The target is a bacterial DUF86 domain-containing protein.

Target sequence: MRRENRCGRHGPGAAGRGATRLPGIDRQGETAVSASLQALATDALRKATATLDLLRHSVSRYRPYDAKREYTPDELEPYDAMCDRFIRAVEMSVRLMRTIERLAFGDASVTFRDLLHRMEKLELVSSTGLWIDMRDVRNRVVHDYLPEQVAALYADIAGPYASELFSFGEKAASWLRGLEES

Starting minibinder: DEDDDDDDDDDFDDELDPEEIAFILAQLGPKLTEEQRQYIIRWFAKNFGVDAKELYELFEKKLSQ

A model of the two together, with the target as the first chain:
Amino acid sequence: MRRENRCGRHGPGAAGRGATRLPGIDRQGETAVSASLQALATDALRKATATLDLLRHSVSRYRPYDAKREYTPDELEPYDAMCDRFIRAVEMSVRLMRTIERLAFGDASVTFRDLLHRMEKLELVSSTGLWIDMRDVRNRVVHDYLPEQVAALYADIAGPYASELFSFGEKAASWLRGLEES
Amino acid sequence: DEDDDDDDDDDFDDELDPEEIAFILAQLGPKLTEEQRQYIIRWFAKNFGVDAKELYELFEKKLSQ
């Protein structure tokens, strides 16, 4: 049970204020936090890159979906794999965004829209609207789609959605490398 | 109020596991003073919404490995 609290024994740090205000001590703590966040971001980038590589493979083999054609279960497997890889790529990309956000801004925003605005300020995403569309695709139940809607969905995944995901991955990698070399 | 919280219901699994955080932090831990370790643990616990005591215990365990 998460309770904010009510720690009734907050001994405020008033007594330690004068003794612990040495800049070197505070700077050492901030440097260690920054190094730790960079390690977390590097790991998140590795995981996101792995999912993006799998999605890239599916997109490279993509053939347009024909709403009028009957497909066997075997013929549908590549489309199912592409959708699963897309969903995973979005999830890992957003996790990477959260580590970048903490590294760049020192905290985490509450809403996904606010996260995307920060990513746009860092020039890591092309459009907040596009990422909100991708989240909505992830949240939708596929069986609610008409065949023509499914055809458009697969085209969007293999086209503009994949392009944005790959662009994000490259920009995030460059951003992290630039931070390490500074 | 332009904040559309209903549209921004974030159900992404974007939180890191406390053991994963502790593992990464433990790689830096041998170079840190106990005071720095306490500072880092509290900062990460607050910023990642994790219990500080749990994170410290996992961190100590990873350091001893």
């Amino acid at each position: 049970m998460r309770r904010e609290n009510r720690c009734g024994r907050h001994g405020p740090g008033a007594a330690g204020r004068g003794a612990t205000r040495l800049p070197g001590i505070d700077r050492q703590g901030e440097t260690a936090v920054s190094a730790s966040l960079q390690a977390l971001a590097t790991d998140a980038l590795r995981k996101a890159t792995a999912t993006l590589d799998l999605l890239r493979h599916s997109v490279s083999r993509y053939r347009p979906y024909d709403a009028k054609r009957e497909y066997t279960p075997d013929e549908l497997e590549p489309y199912d794999a592409m959708c699963d890889r897309f969903i995973r790529a979005v999830e890992m990309s957003v996790r990477l965004m959260r580590t970048i956000e903490r590294l760049a801004f020192g905290d985490a925003s509450v809403t996904f829209r606010d996260l995307l605005h920060r990513m746009e300020k860092l020039e890591l995403v092309s459009s907040t609207g596009l990422w909100i569309d991708m989240r909505d695709v992830r949240n939708r139940v596929v069986h609610d789609y008409l065949p023509e809607q499914v055809a458009a969905l697969y085209a969007d995944i293999a086209g503009p959605y994949a392009s944005e995901l790959f662009s994000f991955g490259e920009k995030a990698a460059s951003w992290l490398r630039g931070l390490e070399e500074s | 109020d332009e904040d559309d919280d209903d549209d921004d219901d974030d159900d992404f699994d974007d939180e890191l596991d406390p053991e994963e955080i502790a593992f990464i932090l433990a790689q830096l831990g041998p170079k840190l003073t106990e005071e720095q370790r306490q500072y880092i643990i509290r900062w990460f616990a607050k910023n990642f919404g994790v219990d500080a005591k749990e994170l410290y215990e996992l961190f100590e365990k990873k350091l001893s490995q």

All structures here are computed, and every effect comes from comparing predicted interfaces rather than from measurement.

The first mutant is W43M, in the binder's second helix. The starting design has no reliable placement on the target, so no partners can be assigned to Trp43. The swap is disfavored by the calculation. The methionine version also fails to settle, leaving no contacts to explain the difference.

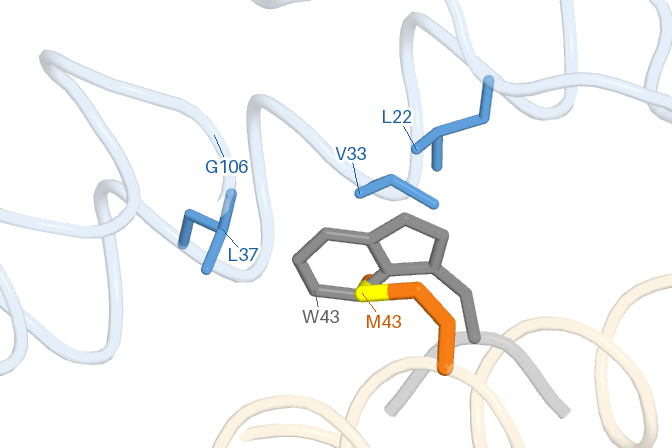
W43M near target Leu22, Val33, Leu37 and Gly106, with the old side chain gray, the new one orange and target residues blue. Throughout, dashed lines are the polar contacts of just the one model drawn; the text goes by what most predictions agree on, which may be fewer bonds.

F12P changes the binder's acidic N-terminal loop, where the contacts of Phe12 are equally uncertain. This mutant ranks higher and becomes the running best. The binder now has a defined position, although Pro12 makes no consistent contact with the target. Proline restricts the backbone, so it may help indirectly by organizing the loop.

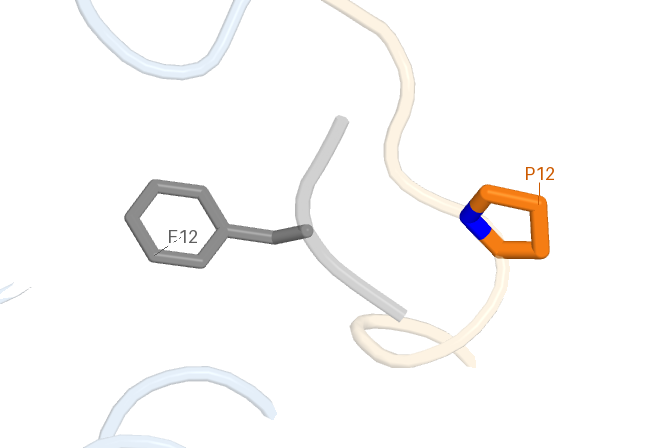
F12P, with the old binder overlaid on the new pose and no target residue near enough to draw.

E20P replaces a glutamate in the binder's first helix that forms salt bridges with target Lys47 and Arg95. Predicted binding is reduced. The model can no longer place the binder with confidence. Proline removes the charge and lacks the backbone NH used in helical hydrogen bonds, and either could contribute.

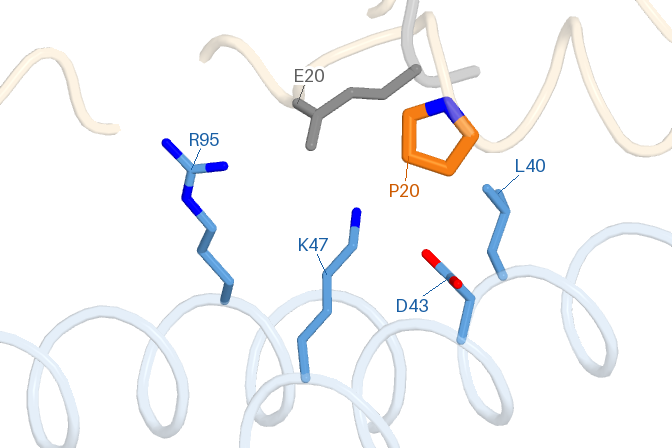
E20P overlaid on the earlier pose, with target Leu40, Asp43, Lys47 and Arg95.

In the binder's loop, D14Q alters an aspartate that lies against target Val94 and pairs with Arg135. The mutant is predicted to bind far worse. Its placement becomes uncertain, plausibly because glutamine gives up the charge pairing while offering little nonpolar surface in return.

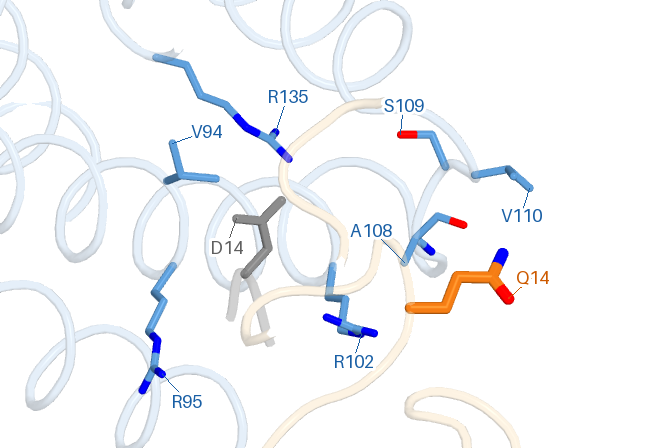
D14Q overlaid on the earlier pose, with target residues including Val94, Arg95 and Arg135.

W43I acts on binder Trp43, which in the running best rests against target Val33 and Leu37. The swap is predicted to be very damaging. No dependable pose remains. Isoleucine and methionine are both hydrophobic and both fall short of tryptophan, suggesting that this patch needs the breadth of a large ring.

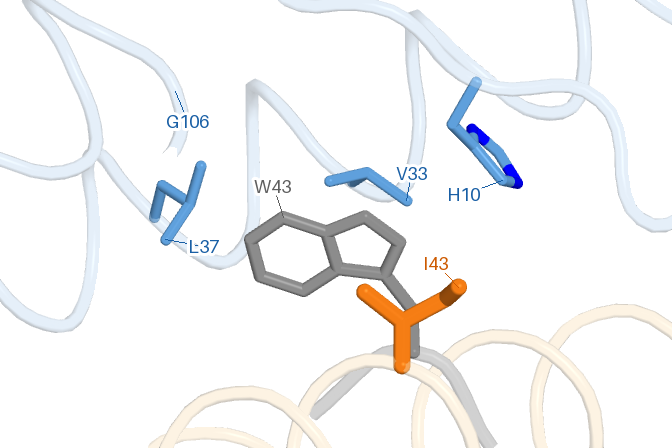
W43I with target His10, Val33, Leu37 and Gly106.

Y56W enlarges an aromatic residue in the binder's third helix that has no regular partner on the target. The calculation favors it, and it joins F12P in the running best. Trp56 has no regular partner either, so the contacts do not explain the gain. An effect on the binder's own packing is one possibility.

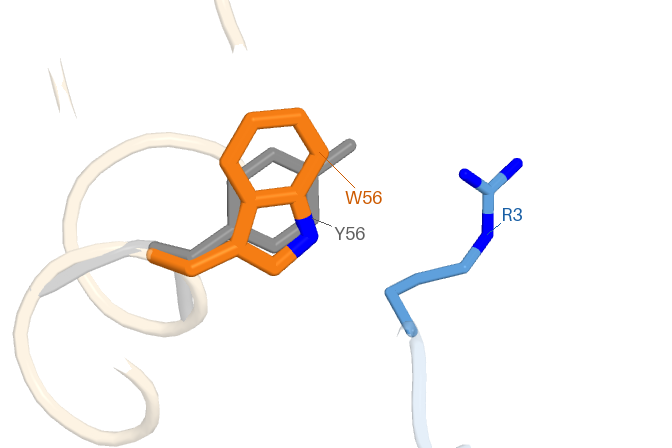
Y56W, with the old binder overlaid on the new pose and target Arg3 shown.

E15R reverses the charge of a binder loop residue that forms a salt bridge with target Arg102. This mutant ranks lower. The binder shifts, Arg15 only grazes target Arg95, and binder Phe48 picks up a contact with target Leu37. A positive side chain probably suits this arginine-rich surface poorly, besides costing the bridge.

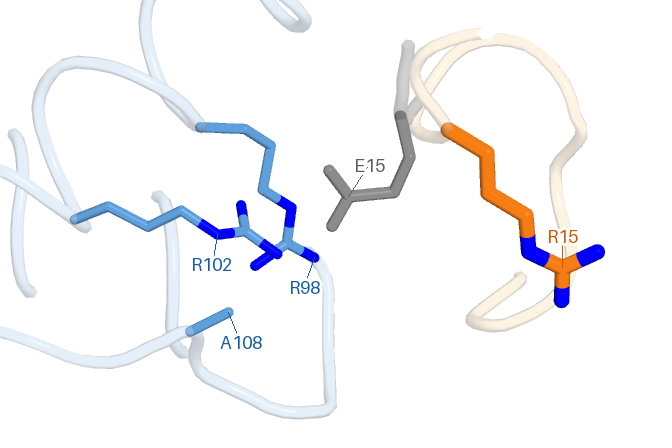
E15R with target Arg98, Arg102 and Ala108.

F48I removes a ring from the binder's second helix, where Phe48 sits against target Leu40 and Arg102. The mutant is predicted to bind worse. Ile48 keeps only a marginal contact with Arg102, and binder Phe44 loses target Val33. Binder Leu16 and Asn47 move against Arg102 and binder Ile21 against Leu40, but these gains apparently cannot replace a ring that spans both target residues.

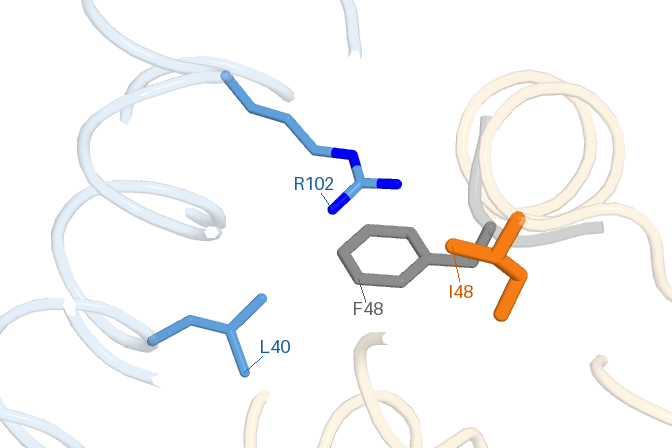
F48I with target Leu40 and Arg102.

L16Y changes a binder loop leucine that leans on target Leu40. Predicted binding is greatly improved, and the swap is carried forward. Tyr16 fits against target Leu40, Ala44 and Arg95, and hydrogen-bonds to Asp43 and to the backbone of Leu40 and Ala44. The pose shifts, adding hydrogen bonds from the backbone of binder Glu15 to target Arg95 and from binder Asn47 to the backbone of target Gly106. Tyrosine likely suits the site because its ring covers nonpolar surface while its hydroxyl reaches polar partners.

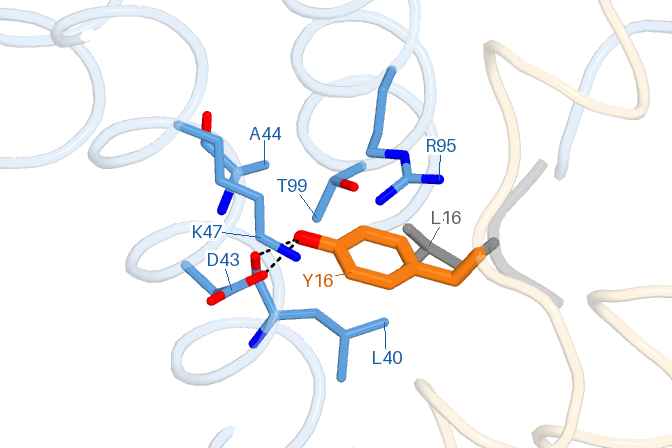
L16Y with target Leu40, Asp43, Ala44, Lys47, Arg95 and Thr99.

One mutant combines Y16A, Y39F and F48I. Binder Tyr16 holds the network just described, Tyr39 lies on target Gly29 and Val33, and Phe48 meets target Leu40 and Arg102. The combination is strongly disfavored. Ala16 merely brushes Arg95 and Ile48 brushes Arg102, while Phe39 keeps the tyrosine's partners. The hydrogen bonds gained by binder Glu15 and Asn47 disappear, though the backbone of binder Asp13 now bonds to Arg95. The earlier single swaps make positions 16 and 48 the likely causes, but this mutant cannot divide the loss among its three changes.

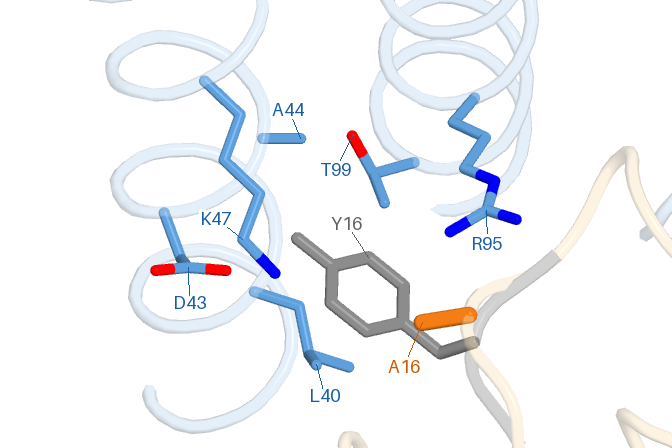
Y16A with target Leu40, Asp43, Ala44, Lys47, Arg95 and Thr99.

L32Q puts a polar side chain between the binder's first two helices, where Leu32 lightly contacts target Ala32. Predicted binding is essentially unchanged, and the running best keeps leucine. Gln32 skims target Ser36 instead. Binder Leu25 loses Ser36, and binder Gln36 loses both Ala32 and its hydrogen bond to the backbone of target Gln28. These contacts seem to contribute little.

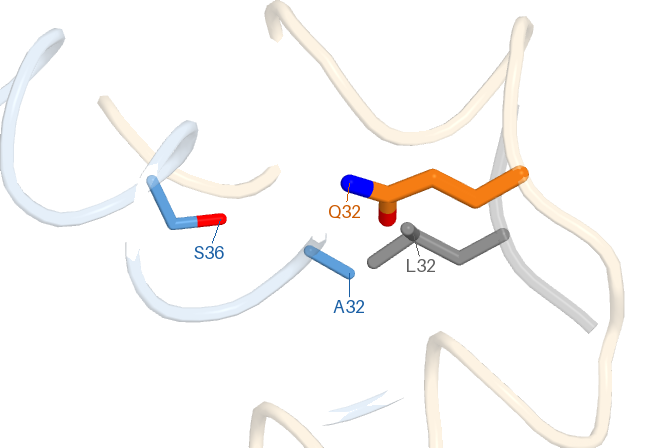
L32Q with target Ala32 and Ser36.

I40S shortens a residue in the binder's second helix that nestles against target Ala32 and Val33. The mutant ranks far lower. Ser40 hardly reaches those residues or Gly29, binder Leu25 loses target Ser36, and binder Phe44 loses target Leu40. A like-charge approach between binder Asp13 and target Glu91 also disappears, without rescuing the design. A small polar side chain probably leaves this nonpolar patch underfilled.

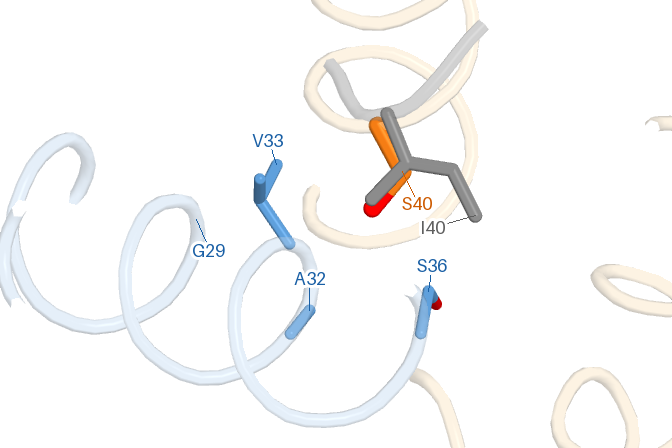
I40S with target Gly29, Ala32, Val33 and Ser36.

D14F, L28V and Q36E are made together. Binder Asp14 touches target Val94 and pairs with Arg135, while Leu28, in the first helix, contacts target Ala35 and Ser36. Binder Gln36, in the second helix, lies against target Gln28 and Ala32 and hydrogen-bonds to the Gln28 backbone. The set is predicted to be advantageous, and all three swaps enter the running best.

Phe14 gives up the salt bridge but covers target Glu91 and Val94, and its backbone hydrogen-bonds to Arg95. Val28 makes only glancing contact with target Ala35, Ser36 and Ala39, and Glu36 keeps the packing without the hydrogen bond. Binder Leu32 settles onto target Ala32, while binder Leu25 and Phe44 lose target Ser36 and Leu40, respectively. The ring at position 14 may repay the lost charge in a way glutamine cannot, but no single swap can be credited.

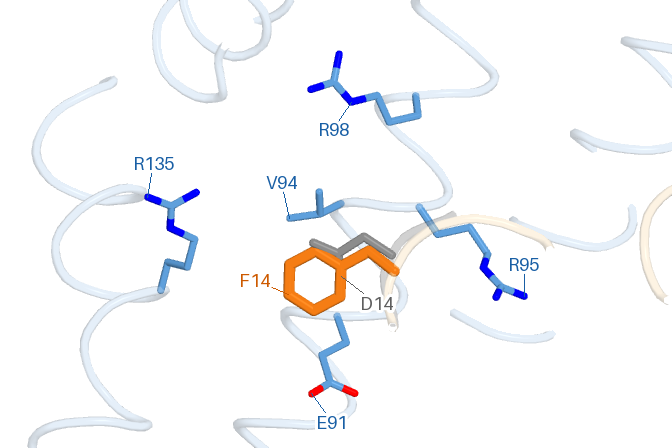
D14F with target Glu91, Val94, Arg95, Arg98 and Arg135.

D7G strips the side chain from a binder loop aspartate that has no persistent target contact. The swap is predicted to be tolerated, with no real gain, and is not kept. Gly7 only just reaches target Arg135, which suggests that this position lies outside the main interface.

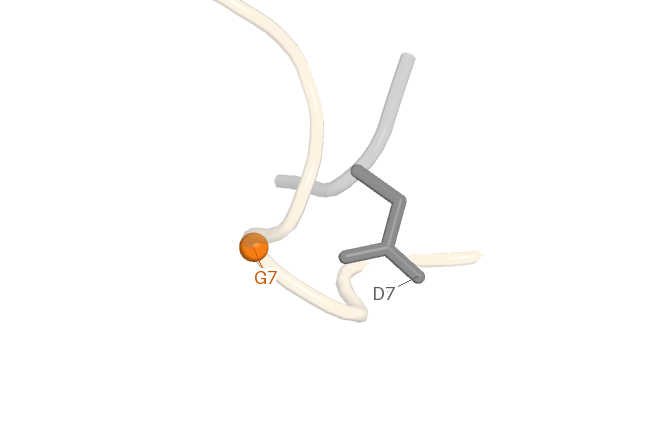
D7G, with the old binder overlaid on the new pose and no target residue near enough to draw.

D8N neutralizes the neighboring binder aspartate, which faintly touches target Val110 and Thr111. The mutant ranks about level with the running best, which stays as it is. Asn8 has no consistent partner, so neither the charge nor those light contacts appear important.

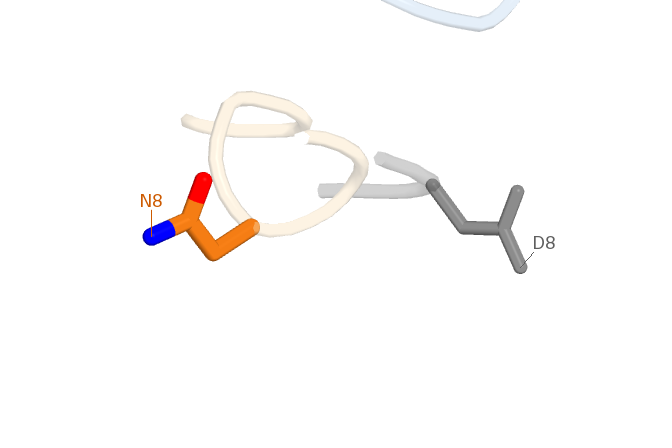
D8N, with the old binder overlaid on the new pose and no target residue within drawing range.

Q38R adds a positive charge to the binder's second helix, where Gln38 makes no lasting contact with the target. The calculation is largely indifferent, and the swap is not carried forward. Arg38 also stays clear of the target, probably explaining why arginine is tolerated here but not at position 15.

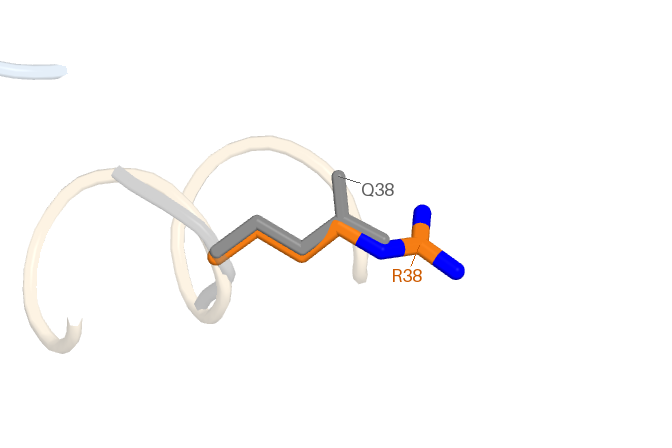
Q38R, with no target residue close enough to draw.

The best design overall carries F12P, D14F, L16Y, L28V, Q36E and Y56W. It is predicted to bind far better than the start, with a confidently modelled interface.

Final sequence: DEDDDDDDDDDPDFEYDPEEIAFILAQVGPKLTEEERQYIIRWFAKNFGVDAKELWELFEKKLSQ

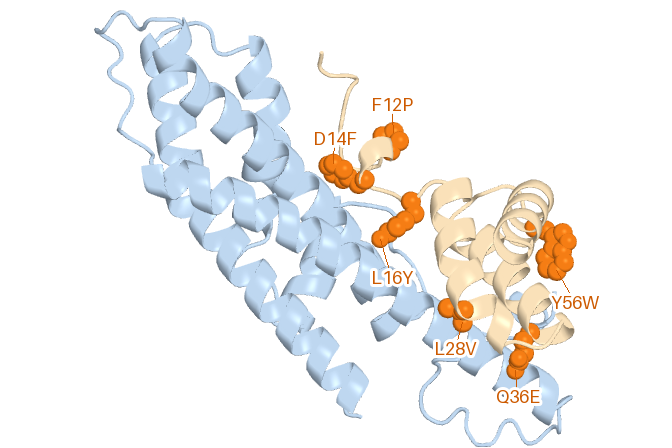
The whole final complex, with the target pale blue, the binder pale orange and side chains that differ from the start as orange spheres.

The predictions favor a binder that covers the target's nonpolar helical surface with large hydrophobic side chains. Binder Ile40 fills the space at target Ala32 and Val33, Trp43 covers Val33 and Leu37, and Phe48 spans Leu40 and Arg102. Binder Ile24, Tyr39 and Phe44 extend this face, though none is tested alone. Binder position 16 favors tyrosine, combining packing with hydrogen bonds around target Leu40, Asp43 and Ala44.

Beside the target's arginines, the predictions favor acidic residues: binder Glu15 for Arg102 and Glu20 for Arg95. Binder Asp10 and Asp11 add untested salt bridges to target Arg98 and Arg138. Binder position 14 works with aspartate or, alongside two other swaps, phenylalanine. Pro12 and Trp56 are favored without steady target contact, while positions 7, 8, 32 and 38 tolerate the swaps tried. On these predictions, the changes to avoid are smaller side chains at binder positions 16, 40, 43 and 48, glutamine at 14, a positive charge at 15 and proline at 20.